Student: The target is the alkaline phosphatase synthesis transcriptional regulatory protein PhoP, from Bacillota, possibly just one domain of it.

Target sequence: MIESVLAALKTGRNIYCDEKNINPLKMHYGDIVILLATRELFRKQKKIDLSFTEFEILHLLMRSPGRVFSKEQIYDIIWNEPYSGDYNVVMRHICNIREKIEDDPRHPVYIQTVRGVGYRFNGNLGSE

Starting nanobody, numbered sequentially: QVQLQESGGGLVQAGGSLRLSCAVSGITVSRFWMYWYRQAPGKQRELVAIIINDGYIAYADSAKGRFTISRDNTKNTVYLQMDNLKPEDTAVYYCNAARLGAEYWGQGTQVTVSS

Here is the predicted structure of the unmutated complex.
Amino acid sequence: MIESVLAALKTGRNIYCDEKNINPLKMHYGDIVILLATRELFRKQKKIDLSFTEFEILHLLMRSPGRVFSKEQIYDIIWNEPYSGDYNVVMRHICNIREKIEDDPRHPVYIQTVRGVGYRFNGNLGSE
Amino acid sequence: QVQLQESGGGLVQAGGSLRLSCAVSGITVSRFWMYWYRQAPGKQRELVAIIINDGYIAYADSAKGRFTISRDNTKNTVYLQMDNLKPEDTAVYYCNAARLGAEYWGQGTQVTVSS
Repeated sequence: MIESVLAALKTGRNIYCDEKNINPLKMHYGDIVILLATRELFRKQKKIDLSFTEFEILHLLMRSPGRVFSKEQIYDIIWNEPYSGDYNVVMRHICNIREKIEDDPRHPVYIQTVRGVGYRFNGNLGSE
Repeated sequence: QVQLQESGGGLVQAGGSLRLSCAVSGITVSRFWMYWYRQAPGKQRELVAIIINDGYIAYADSAKGRFTISRDNTKNTVYLQMDNLKPEDTAVYYCNAARLGAEYWGQGTQVTVSS
């Protein structure tokens, strides 16, 4: 049941959680849960259908809450190829995600715009 | 055409090790989310491990500490090192690649762990 074998030299600081840099398969912030194993998104316990690209972008933002990603950074990471001159594809996907997960896409709580810089997942939602 | 070919399965005694390979052609593994799944008879297919395009790695609880996913970009191959195998690890293991709306599956390789 338990797992991770722990080295004897542990400290209370974040530098010494040697048992793992374990990345979660489930992320829960506010009313949103994503499951990497099935590529599913739930909001308020209801399944929300995302395209795989929308899911990739949401996951990228969610694993670094509060970190701002420029549209160029999102493009380079998700499309993993030289920029083709259409960063509007990133903006379009962000808009689509907001329509699906925000109560009001014009005043988003989850995916925030930082004007002149980029997008971030709200770092103040708390995780479970 | 895209092909994912698993290999390295077989019969092994409990406590033993196997290394599965997923050799890929037609796509570049470093650009895809690469998954290992397994399915035992009468059970639902379950995730074992994931490595995504930027190197993020995650494991199912059943695999943590015993299994290691890795990727060799020069061979366009993804591996699953399975150590300390148990009879409950007996399953067909499948490689899966997903990106930007495309998804591909291998045919699977049988792993059988005898007690």

Tutor: Every structure and outcome here is computed, and none is measured.

Student: What happens when the nanobody takes Trp33Tyr and Leu100Ile?

Tutor: Trp33 lies against target Leu36, Phe52, Phe55, Glu56 and His59, hydrogen bonding to Glu56, while Leu100 contacts target Thr53 and Trp79. Predicted binding is greatly reduced, so the start remains the working design. No reliable pose emerges. Tyrosine may be too small to replace the indole, though neither substitution is isolated.

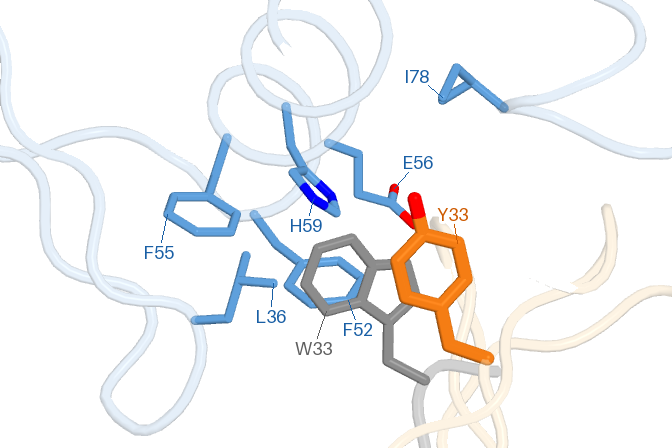
Trp33Tyr near target Phe52, Phe55 and Glu56, with the old side chain gray, the new one orange and target residues blue. Dashes in these pictures mark polar contacts in a single prediction; only those that persist from model to model count as bonds in the text.

Student: And Tyr35Lys, Ala58Leu, Arg99Pro and Leu100Ile?

Tutor: On the target, Tyr35 touches Arg39, Ala58 touches Asn23 and Leu25, Arg99 hydrogen bonds to Trp79's backbone, and Leu100 meets Thr53 and Trp79. The set is predicted to destabilize the complex severely and is dropped. Placement becomes uncertain; lysine might repel target Arg39, or proline distort CDR3.

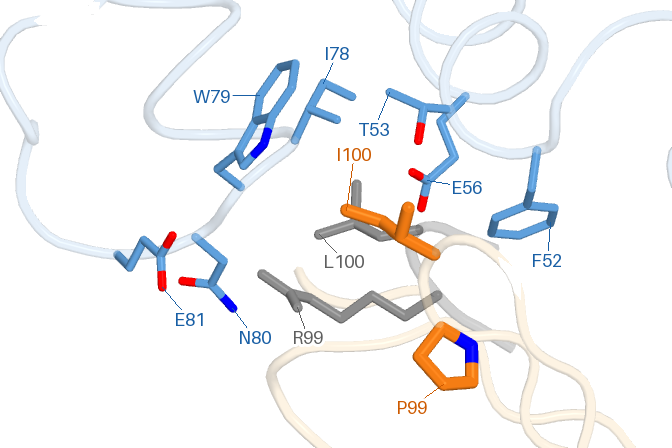
Leu100Ile and Arg99Pro, overlaid on the earlier pose, near target Thr53 and Trp79.

Student: How about Tyr56Lys with Ile57Leu, in CDR2?

Tutor: Tyr56 rests against target Asn23, Leu36, His59 and Arg63 and hydrogen bonds to Pro24's backbone. Ile57's backbone bonds to target Asn23. Predicted binding is sharply reduced, and neither is kept. There is no trustworthy pose, plausibly because lysine removes the ring and brings positive charge near target Arg63.

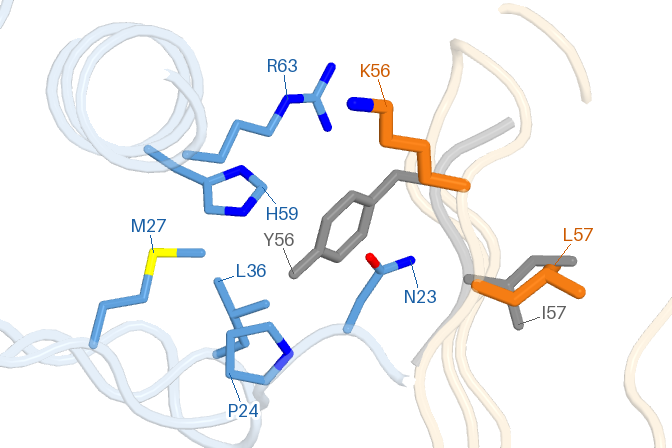
Tyr56Lys and Ile57Leu, overlaid on the earlier pose, near target Asn23, His59 and Arg63.

Student: What do Ile52Glu and Ile57Val do?

Tutor: Ile52 only grazes target His59 and Arg63, and Ile57 has its backbone bond to target Asn23. Predicted binding is plainly reduced, so the start stands. Glu52 gains a hydrogen bond to His59 and a salt bridge with Arg63, and Val57 keeps the backbone bond. However, binder Tyr37 loses its bond to target Ala37, and Tyr56 loses target Pro24 and Leu36, which may outweigh the gains.

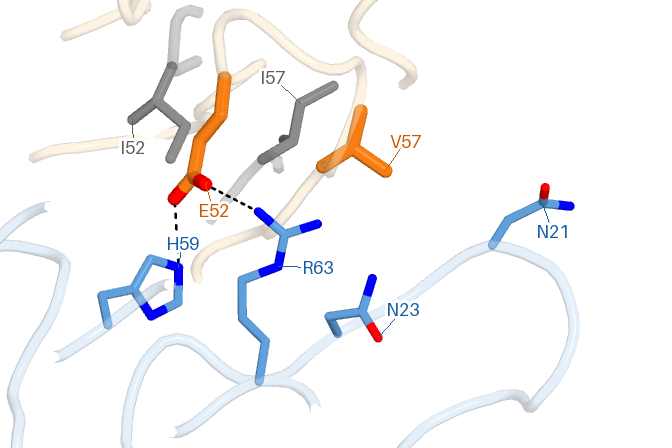
Ile57Val and Ile52Glu near target Asn23, His59 and Arg63.

Student: What about Asn53Val and Tyr59Ala?

Tutor: Asn53 hydrogen bonds to the backbone of target Ile77, and Tyr59 brushes target Leu25. Predicted binding is essentially unchanged, and the pair is not adopted. Val53 contacts target Asn80 and Ala59 forms a backbone bond with target Asn23, but binder Arg31 and Tyr56 lose hydrogen bonds. The changes seem to cancel.

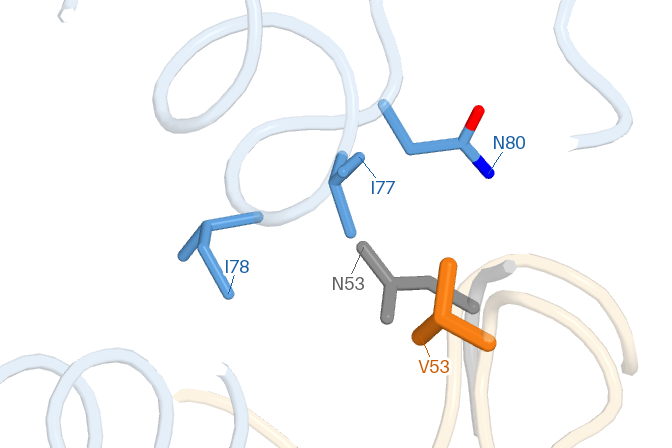
Asn53Val near target Ile77, Ile78 and Asn80.

Student: Suppose the round brings Asn53Ile and Leu100Arg?

Tutor: Asn53 has that bond to target Ile77, and Leu100 sits against target Thr53 and Trp79. The pair is predicted to stabilize the complex clearly, and this becomes the working design. Ile53 now leans on target Asn80, and Arg100 on target Phe52. A long, positive side chain may suit the surroundings of target Glu56, though the credit cannot be divided.

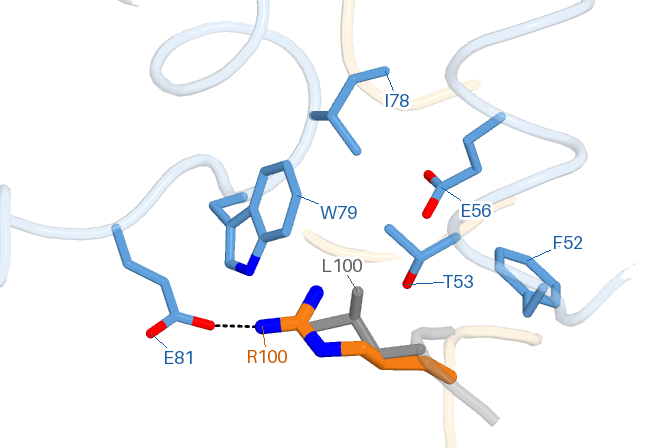
Leu100Arg near target Phe52, Thr53, Glu56 and Trp79.

Student: On that background, what of Tyr56Lys and Ile57Thr?

Tutor: Tyr56 still spans target Asn23, Pro24, Leu36, His59 and Arg63, and Ile57's backbone holds Asn23. Predicted binding is heavily reduced, and both are discarded. Again no dependable pose appears. Lys56 is common to both such pairs, making it the likelier cause.

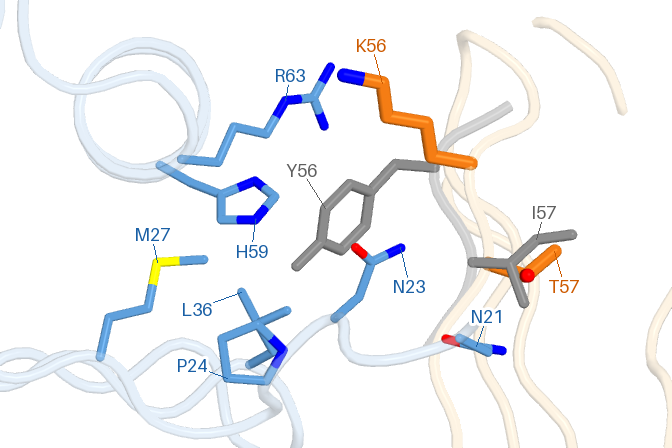
Tyr56Lys and Ile57Thr, overlaid on the earlier pose, near target Asn23, His59 and Arg63.

Student: And Ile52Asn, Ile53Asn, Tyr56Phe and Arg100Leu?

Tutor: On the target, Ile52 skims His59 and Arg63, Ile53 meets Asn80, Tyr56 has the same ring contacts and Pro24 bond, and Arg100 meets Phe52. This is predicted to destabilize the complex greatly, so the working design stays. Asn53 regains target Ile77 and Leu100 touches target Thr53. Phe56 keeps the ring contacts but lacks the hydroxyl for the Pro24 bond. Undoing both adopted substitutions probably contributes.

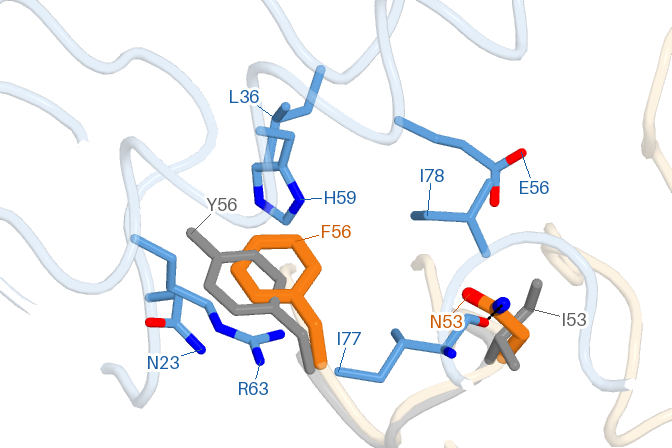
Tyr56Phe and Ile53Asn near target His59, Arg63 and Ile77.

Student: How do Arg31Ile, Ile50Leu, Ile52Phe and Ile57Leu fare?

Tutor: Arg31 lightly touches target Asn80, and Ile50 fits against target Leu25 and Leu36. Ile52 grazes target His59 and Arg63, and Ile57's backbone bonds to target Asn23. Predicted binding is much reduced, and none carries forward. Phe52 reaches His59, but Leu50 nearly loses both leucines, and binder Tyr56 and Ala58 also shed contacts. Reshaped side chains may unseat CDR2 from this greasy patch.

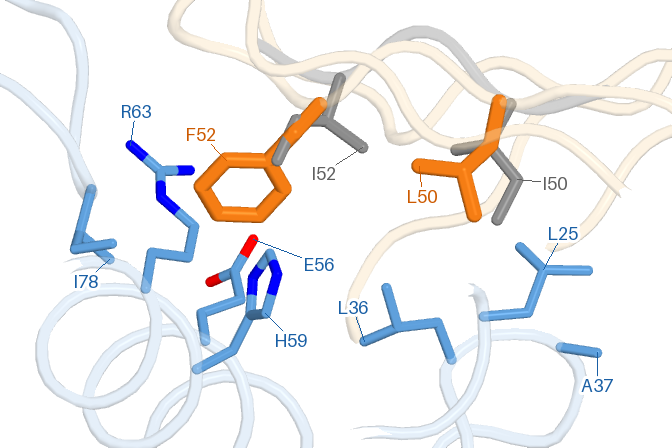
Ile50Leu and Ile52Phe near target Leu25, Leu36 and His59.

Student: What follows from Ser30Thr, Tyr35Ser, Ala58Ser and Tyr59His?

Tutor: Ser30's backbone bonds to target Asn80, and Tyr35 hydrogen bonds to target Arg39. Ala58 touches target Asn23 and Leu25, while Tyr59 skims target Asn21 and Leu25. Predicted binding is clearly improved, and all four join the working design. Thr30 keeps its bond, Ser35 has no stable contact, and His59 remains marginal. Ser58 adds a hydrogen bond to Asn23's backbone. Elsewhere, binder Arg100 gains a bond to target Thr53 and a salt bridge with target Glu56, and binder Lys64 reaches target Glu19. These gains may outweigh Tyr56 losing target Pro24 and Leu36.

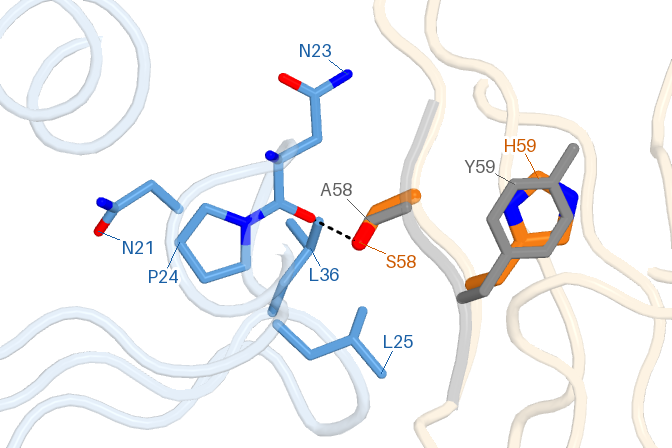
Ala58Ser and Tyr59His near target Asn21, Asn23 and Leu25.

Student: What about Asp54Arg with Arg100Gln?

Tutor: Asp54 forms a salt bridge with target Arg63 and touches Ile77. Arg100 engages target Phe52, Thr53, Glu56, Trp79 and the Ile78 backbone. The pair is predicted to destabilize the complex badly and is set aside. The pose is unresolved. Probably both salt bridges go, and Arg54 would face another positive charge.

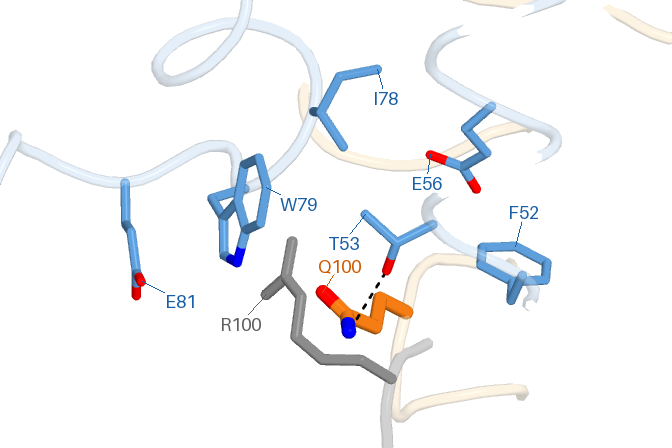
Arg100Gln near target Phe52, Thr53, Glu56 and Trp79.

Student: And Tyr56Phe with Ser58Ala?

Tutor: Tyr56 lies on target Asn23, His59 and Arg63. Ser58 touches target Asn23 and Leu25 and bonds to Asn23's backbone. Predicted binding is plainly reduced, so both hydroxyls stay. The packing at both positions survives, but the serine's bond disappears, as does binder Lys64's contact with target Glu19. That suggests the Ser58 hydroxyl helps, although Phe56 could share responsibility.

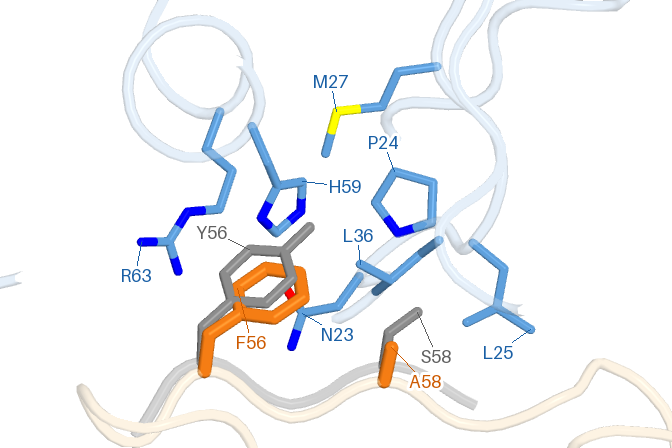
Tyr56Phe and Ser58Ala near target Asn23, Leu25 and His59.

Student: What do Tyr56Glu and Arg99Ile give?

Tutor: Tyr56 covers target Asn23, His59 and Arg63, whereas Arg99 scarcely meets target Phe52. With these, predicted binding is greatly reduced, and the working design holds. No convincing pose results. Glutamate could complement Arg63, so its faring like lysine suggests the ring matters more than charge.

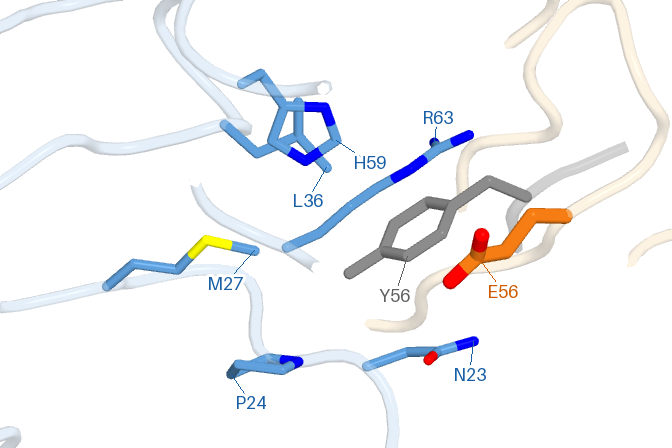
Tyr56Glu, overlaid on the earlier pose, near target Asn23, His59 and Arg63.

Student: How about Ile53Tyr, Ile57His, His59Tyr and Arg99Lys?

Tutor: Ile53 contacts target Asn80, and Ile57's backbone bonds to target Asn23. Binder His59 and Arg99 just brush target Leu25 and Phe52, respectively. The set is predicted to destabilize the complex strongly and is not retained. Tyr53 bonds to target Glu56 and touches Ile77 and Ile78, the other three change little, and binder Lys64 loses target Glu19. These contacts do not explain so large a drop.

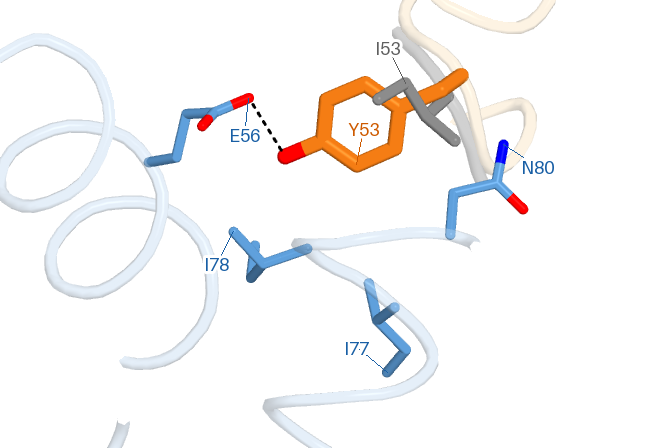
Ile53Tyr near target Glu56, Ile77, Ile78 and Asn80.

Student: And Trp33Tyr, Tyr56Asp, Ser58Asn and Arg100Trp?

Tutor: On the target, Trp33 contacts Leu36, Arg39, Phe52, Phe55 and Glu56; Tyr56 contacts Asn23, His59 and Arg63; Ser58 holds Asn23 and Leu25; and Arg100 engages Phe52, Thr53, Glu56, Ile78 and Trp79. Predicted binding is drastically reduced, and the set is dropped. No credible pose remains, perhaps because several anchors change at once.

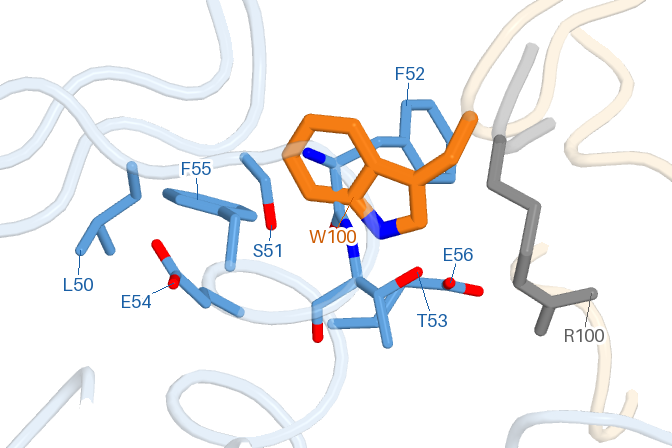
Arg100Trp, overlaid on the earlier pose, near target Phe52, Thr53 and Glu56.

Student: Which design is best overall?

Tutor: The one carrying Ser30Thr, Tyr35Ser, Asn53Ile, Ala58Ser, Tyr59His and Leu100Arg. Its predicted binding is greatly improved over the start, with moderate confidence in the modelled interface.

Final sequence: QVQLQESGGGLVQAGGSLRLSCAVSGITVTRFWMSWYRQAPGKQRELVAIIIIDGYISHADSAKGRFTISRDNTKNTVYLQMDNLKPEDTAVYYCNAARRGAEYWGQGTQVTVSS

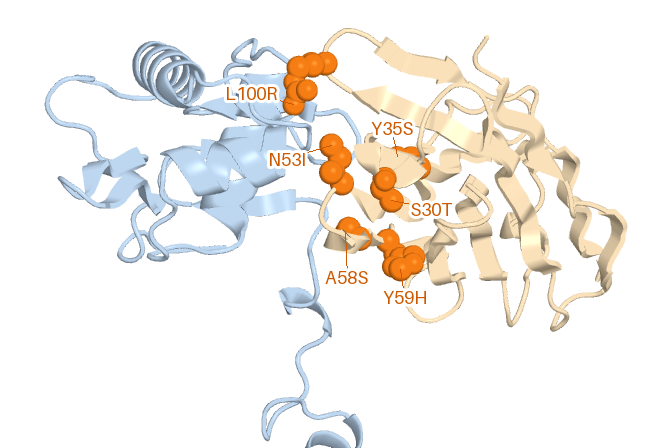
The final complex, with the target pale blue, the binder pale orange and side chains differing from the start as orange spheres.

Student: So what does this target want from a binder?

Tutor: Substitutions came in groups, so single positions are judged by inference. The predictions favor a broad aromatic, Trp33, against target Phe52, Phe55 and Glu56, and tyrosine at binder position 56 across target Asn23, His59 and Arg63. They favor complementary charges: binder Arg100 with target Glu56, Asp54 with target Arg63, Glu103 with target Arg39, and Lys64 with target Glu19. Small, polar Ser58 suits target Asn23, while aliphatic Ile50 and Ile53 suit target Leu36 and Asn80.

They disfavor shrinking binder Trp33, putting a charge in place of Tyr56, or giving up the charges of Asp54 and Arg100. Every variant replacing binder Ile52 also lost predicted binding, even one with a new salt bridge, so avoid adding contacts at the expense of the existing fit.